Researcher: The surface this binder covers is a helical face rich in lysine and arginine, with leucine and isoleucine set among the charges and a few acidic residues at its edges. The target is a member of the cold-shock DNA-binding protein family from Nostocales, and the binder is a nanobody. Both are numbered straight along the chains below.

Target sequence: MQTPLQVTFRNVQSSATVESKIREYVEKLNKLYNRITSCRVVVDLPHRNQNKGKLYHVQIDLTVPQGELVINRNPSQNQSHTNLYVALHDAFDIAKRQLISHLDMQRKV

Starting nanobody: EVQLVESGGGLVQTGDSLRLSCAASGSISSKSIMAWFRQAPGKQRELVARVTSSGNTNYADFAKVRFTISRDTAKQTVYLQMSSLRPEDTAVYYCAVFSFGDDYWGQGTQVTVSS

Where does the starting design touch the target?

Modeller: All three CDRs take part. In CDR1, I33 rests on target L32, I100 and L103. In CDR2, R50 lies against target Y33 and L103, while T52, S53 and S54 hydrogen-bond to target D104. N56, also in CDR2, reaches backbone along the target's chain end, from L103 to K108. In CDR3, F98 sits on target L32, F100 covers target R97 and I100, and D103 forms a salt bridge with target K96. These structures are computed, and so is every outcome: each comes from a structure prediction model's score for the interface, with no experiment behind it.

Researcher: The first round pairs G55M with N58Y, both in CDR2. G55 has no steady contact with the target, and N58 only grazes target N34 and R35. Does the pair make a better or a worse binder?

Modeller: A better binder, as predicted, so it becomes the parent. Y58 now lies against target R35, while M55 still finds no steady contact. Elsewhere, the binder's F98 and W105 both gain contact with target K31. Tyrosine's larger, aromatic side chain probably helps at 58, but the two mutations came together and neither can take the credit alone.

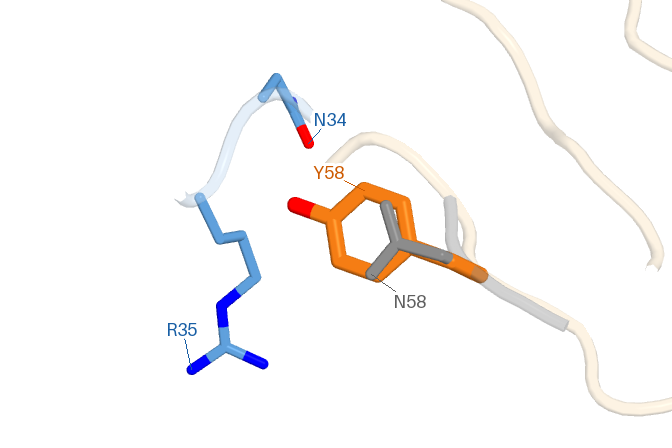
Close-up of N58Y, with the old side chain in gray, the new one in orange and target residues N34 and R35 in blue. Only one of the repeated predictions is pictured each time, with dashes for its possible hydrogen bonds; some don't hold up in repeat predictions, and the text doesn't count them.

Researcher: Next is N56Y with F100Q. In the parent, N56 in CDR2 hydrogen-bonds to the backbone of target Q106. F100 in CDR3 covers target R97 and I100, and its own backbone hydrogen-bonds to R97. Is the double mutant a stronger partner for the target than the parent?

Modeller: No, a weaker one by prediction, and the parent stays. The model doesn't settle on a placement for this variant, so there are no new contacts to read. Losing the aromatic ring beside target I100 may contribute, but this round can't separate the two mutations.

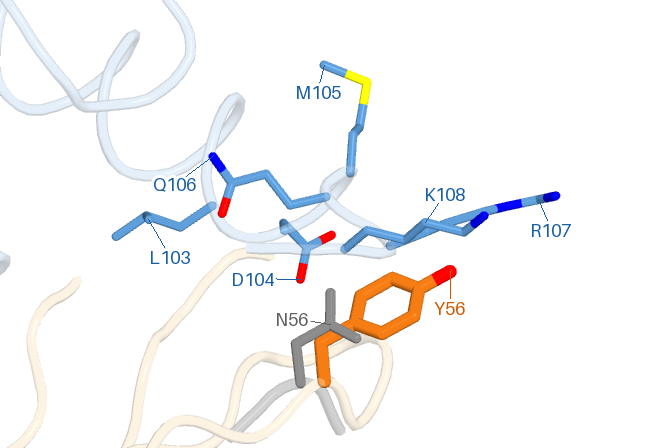
Close-up of N56Y, with target residues L103, D104, M105, Q106, R107 and K108.

Researcher: Then take F100Q alone, on the same parent and with the same F100 contacts to target R97 and I100. I only have budget for variants that improve binding. Does it qualify?

Modeller: It doesn't; predicted binding goes down, and the parent is kept. Again no reliable placement emerges. Glutamine is polar and has no ring, so it is probably a poorer match for target I100. In this parent, F100Q is enough by itself to cause a loss.

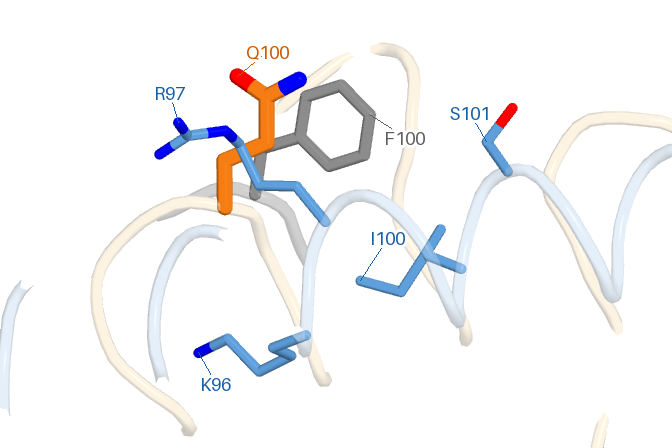
Close-up of F100Q, with target residues K96, R97, I100 and S101.

Researcher: N56I with F100V puts greasy side chains at both positions. The old contacts are unchanged: N56 to the backbone of target Q106, F100 to target R97 and I100. Is affinity likely to rise or fall?

Modeller: Likely neither; the model has affinity holding about level, so the parent doesn't change. I56 now sits against target R107, and V100 keeps R97 but no longer reaches I100. The binder's R50 gains a hydrogen bond to the backbone of target L32 and leaves target Y33, while Y58 loses target R35. The gains and losses may roughly cancel.

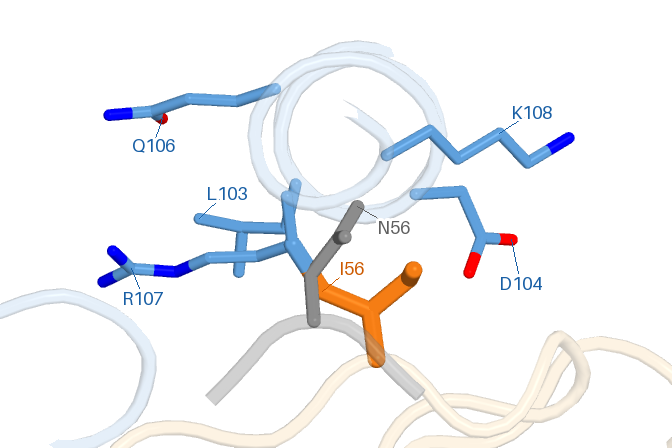
Close-up of N56I, with target residues L103, D104, Q106, R107 and K108.

Researcher: The next round joins I33V in CDR1 to G101P in CDR3. I33 lies on target L32, I100 and L103, and G101 hydrogen-bonds to target K96 through its backbone. Better binder or worse?

Modeller: Better, according to the prediction, and this design becomes the new parent. V33 keeps target L32 and I100 but gives up L103, and P101 only skims target H89 and K96. The binder's F100 spreads onto target D93 and K96. Against that, S54 loses its hydrogen bonds to target D104, and Y58 loses target R35. F100's wider contact is the likeliest source of the gain, though the contacts don't settle it or show which mutation matters.

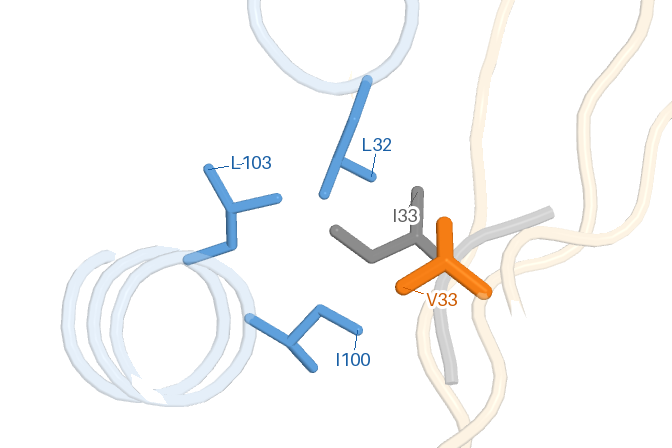
Close-up of I33V, with target residues L32, I100 and L103.

Researcher: K31I and N56Y come next. The binder's K31, in CDR1, makes only slight contact with target I100. N56 now hydrogen-bonds to the backbone of target D104. Does this pair give the target a stronger partner?

Modeller: No, a much weaker one in the model, and the parent stands. The prediction can't place the variant with any confidence. The old contacts look too modest to explain so large a drop, and the pair doesn't show which mutation is responsible.

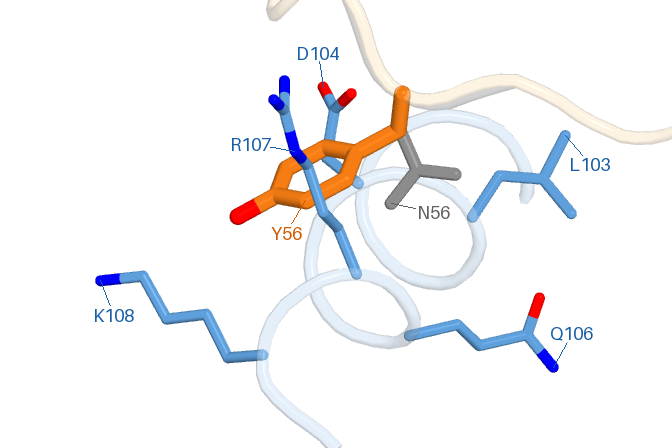
Close-up of N56Y laid onto the parent's pose, with target residues L103, D104, Q106, R107 and K108.

Researcher: F98L is a single mutation in CDR3. F98 rests on target K31 and L32. Does it earn a place in a budget reserved for improvements?

Modeller: It doesn't; predicted binding falls sharply, so the parent remains. No dependable pose is left to inspect. Leucine is greasy too, but it is smaller and has no aromatic ring, so it probably can't cover target K31 and L32 as phenylalanine does.

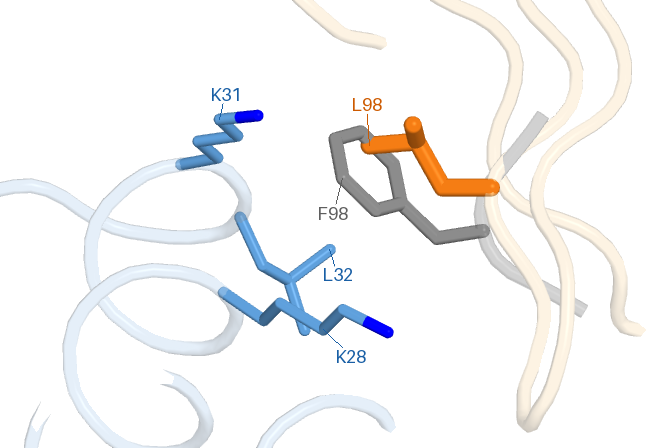
Close-up of F98L, with target residues K28, K31 and L32.

Researcher: N56Y with F100Q returns, now on the parent carrying V33 and P101. N56 bonds to the backbone of target D104, and F100 covers target D93, K96, R97 and I100. Does the pair look likely to gain or lose affinity?

Modeller: Likely neither; predicted affinity is about the same, and the parent isn't replaced. Y56 lies over target M105, Q106 and R107, while Q100 only brushes D93, K96 and R97. The binder's R50 gains a hydrogen bond to target N34, T52 meets target L103, and S53's backbone bonds to target D104. Tyrosine's broad contact may offset what glutamine gives up.

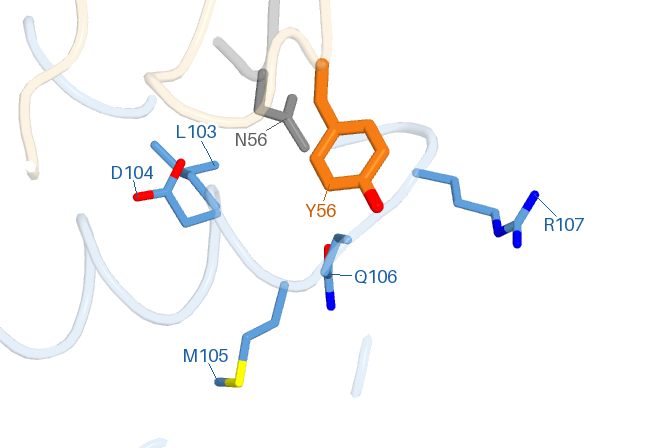
Close-up of N56Y, with target residues L103, D104, M105, Q106 and R107.

Researcher: Now V33M with F98L. V33 sits on target L32 and I100, and F98 on target K31 and L32. Is the result a better or a worse binder?

Modeller: A far worse one, as predicted, and the parent carries on. The model finds no trustworthy arrangement. F98L alone already brought a large loss, so this round says little about methionine at 33.

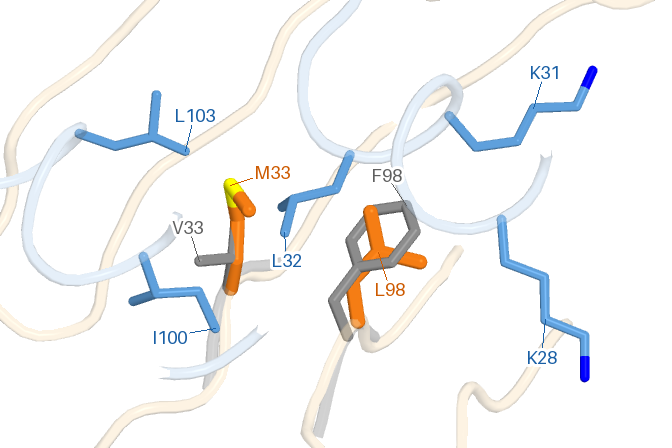
Close-up of V33M and F98L laid onto the parent's pose, with target residues K28, K31, L32, I100 and L103.

Researcher: N56Y with F98Y keeps an aromatic ring at 98. N56 still bonds to the backbone of target D104, and F98 still covers target K31 and L32. Is this a stronger partner than the parent?

Modeller: No, a far weaker one by prediction; the parent holds. Once more the binding pose is uncertain. Tyrosine's added polar group may not suit the contact with target L32, though N56Y changed at the same time and could share the blame.

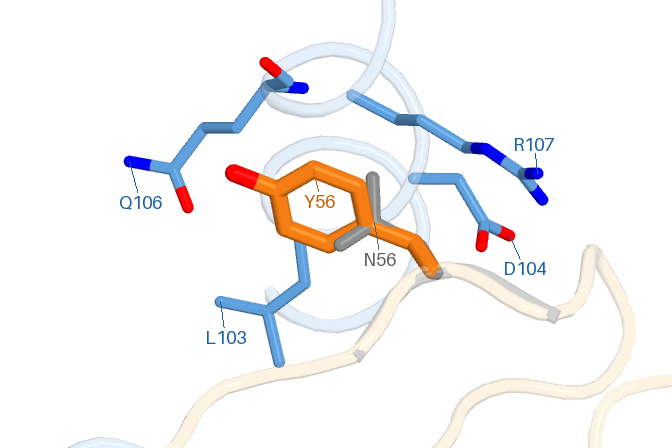
Close-up of N56Y laid onto the parent's pose, with target residues L103, D104, Q106 and R107.

Researcher: F100E puts an acid where F100 covers target D93, K96, R97 and I100. Does it qualify as an improvement?

Modeller: It doesn't; binding is predicted to go down, and the parent stays in place. E100 does form a salt bridge with target R97, but it also brings its negative charge close to target D93. That repulsion probably outweighs the new bridge. T52 gains target L103, and both S53 and S54 gain hydrogen bonds to target D104, yet these don't rescue the design.

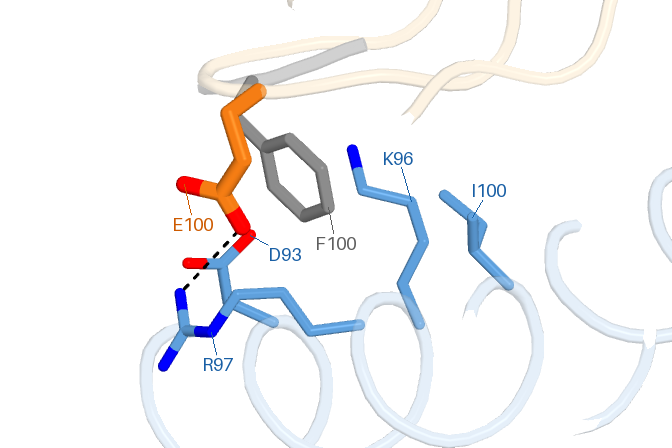
Close-up of F100E, with target residues D93, K96, R97 and I100.

Researcher: N56G with F98W removes the side chain at 56 and enlarges the one at 98. N56 bonds to the backbone of target D104, and F98 covers target K31 and L32. Gain or loss of affinity?

Modeller: Likely a large loss, on the model's reading, so the parent is unchanged. There is no credible pose to describe. Tryptophan may be too big for the space phenylalanine fills, but glycine also removes N56's hydrogen bond, and the two effects can't be separated.

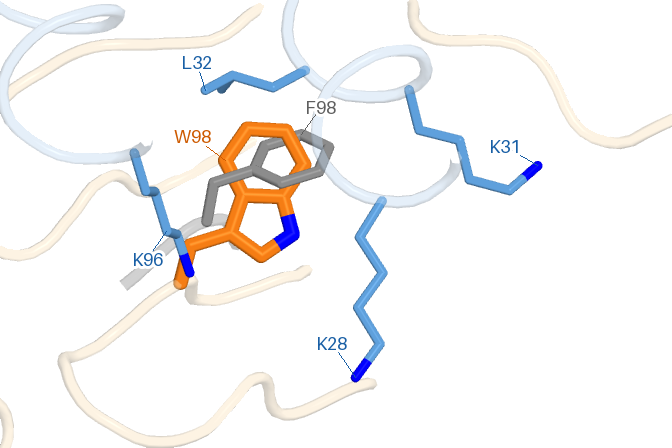
Close-up of F98W, with target residues K28, K31, L32 and K96.

Researcher: F100Q alone again, this time on the current parent, where F100 touches target D93, K96, R97 and I100. Better or worse?

Modeller: Neither; it is predicted to stay comparable, and the parent keeps its place. Q100 makes only faint contact with target D93, K96 and R97. Meanwhile T52 reaches target L103, and S53 hydrogen-bonds to target D104. Those gains may compensate. The same mutation cost binding on the earlier parent, so its effect depends on the surrounding design.

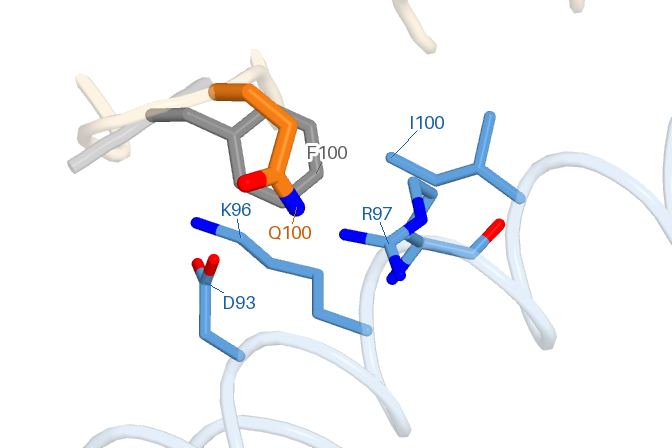
Close-up of F100Q, with target residues D93, K96, R97 and I100.

Researcher: R50S changes a CDR2 arginine that lies against target L103. Does serine there make a stronger partner for the target?

Modeller: No, a much weaker one in the prediction, and the parent survives. The model loses its confident placement. Serine is short and uncharged, so it probably can't replace arginine's long reach, although a single contact with L103 hardly accounts for the size of the drop.

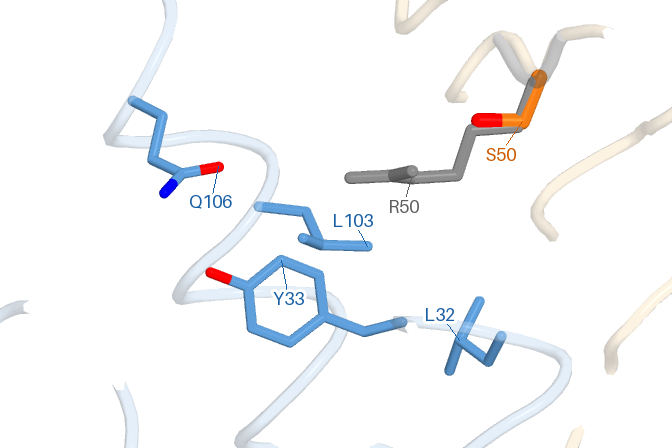
Close-up of R50S laid onto the parent's pose, with target residues L32, Y33, L103 and Q106.

Researcher: R50F with M55Y tries bulk in place of charge. R50 touches target L103, and M55 has no steady contact. Would this one justify the budget?

Modeller: It wouldn't; predicted binding drops steeply, and the parent stays. No convincing pose appears. Phenylalanine is large but carries no charge, which hints that size alone isn't enough at 50, with the caution that M55Y came along.

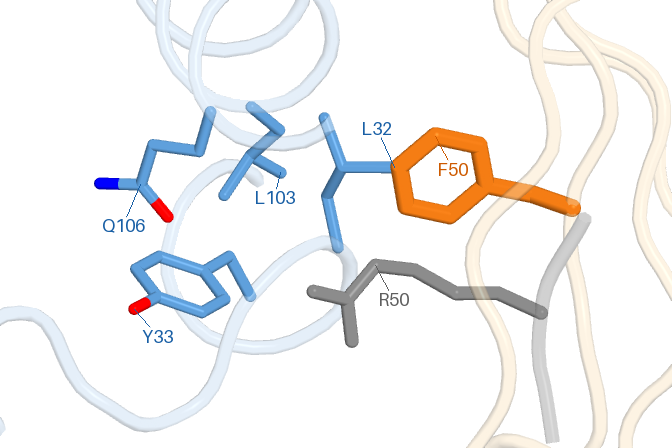
Close-up of R50F, with target residues L32, Y33, L103 and Q106.

Researcher: K31R with S54T makes two conservative changes. The binder's K31 just reaches target I100, and S54 is only marginally in contact with target D104. Is affinity likely to move?

Modeller: Probably not; the model expects it to hold, and the parent remains. T54 hydrogen-bonds to target D104, but R31 places its positive charge near target R97. The bond and the repulsion may balance.

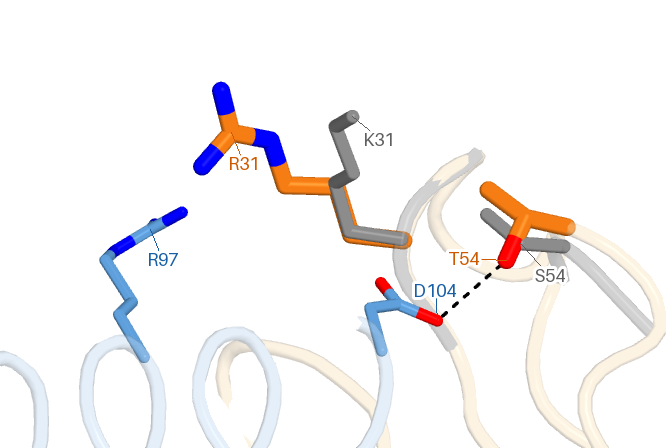
Close-up of K31R and S54T, with target residues R97 and D104.

Researcher: S53Y is a single mutation in CDR2. In the parent, S53 has no steady contact with the target. Does tyrosine make a better or a worse binder?

Modeller: A better binder, by prediction, and it becomes the parent. Y53 lies against target I100 and D104. Alongside it, T52 gains target L103 and S54 recovers its hydrogen bonds to target D104. A large aromatic side chain probably covers surface that serine is too small to reach.

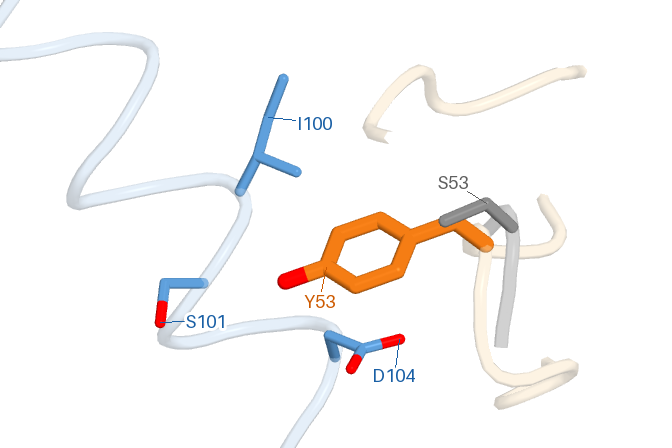
Close-up of S53Y, with target residues I100, S101 and D104.

Researcher: Which design stands as the overall best, and how does it compare with the start?

Modeller: The S53Y design does. It carries I33V, S53Y, G55M, N58Y and G101P, and is predicted to be far better than the start, with moderate confidence in its interface.

Final nanobody: EVQLVESGGGLVQTGDSLRLSCAASGSISSKSVMAWFRQAPGKQRELVARVTYSMNTYYADFAKVRFTISRDTAKQTVYLQMSSLRPEDTAVYYCAVFSFPDDYWGQGTQVTVSS

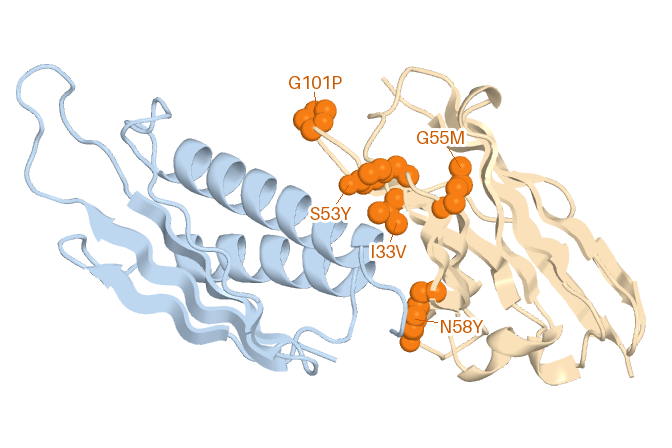
The whole final complex, with the target in pale blue, the binder in pale orange and the side chains that differ from the start as orange spheres.

Researcher: What does this target want from a binder?

Modeller: The predictions favor phenylalanine at 98 above all, resting on target K31 and L32. Leucine alone fails badly there, and tyrosine and tryptophan fail in company with changes at 56. They also favor arginine at 50: serine alone is a large loss, and phenylalanine does no better alongside M55Y.

Around target D104, small polar residues at 52 and 54 supply hydrogen bonds, and tyrosine at 53 adds aromatic cover that reaches target I100. A modest greasy residue at 33 suits target L32 and I100; valine arrived with G101P, so its own share is unknown. The same doubt covers M55 and Y58.

Position 100 is more forgiving. Phenylalanine is the safest choice, glutamine's effect depends on the parent, and an acid is best avoided near target D93. Nearby, D103 is worth keeping for its salt bridge to target K96. Position 56 remains open, because it was never changed alone.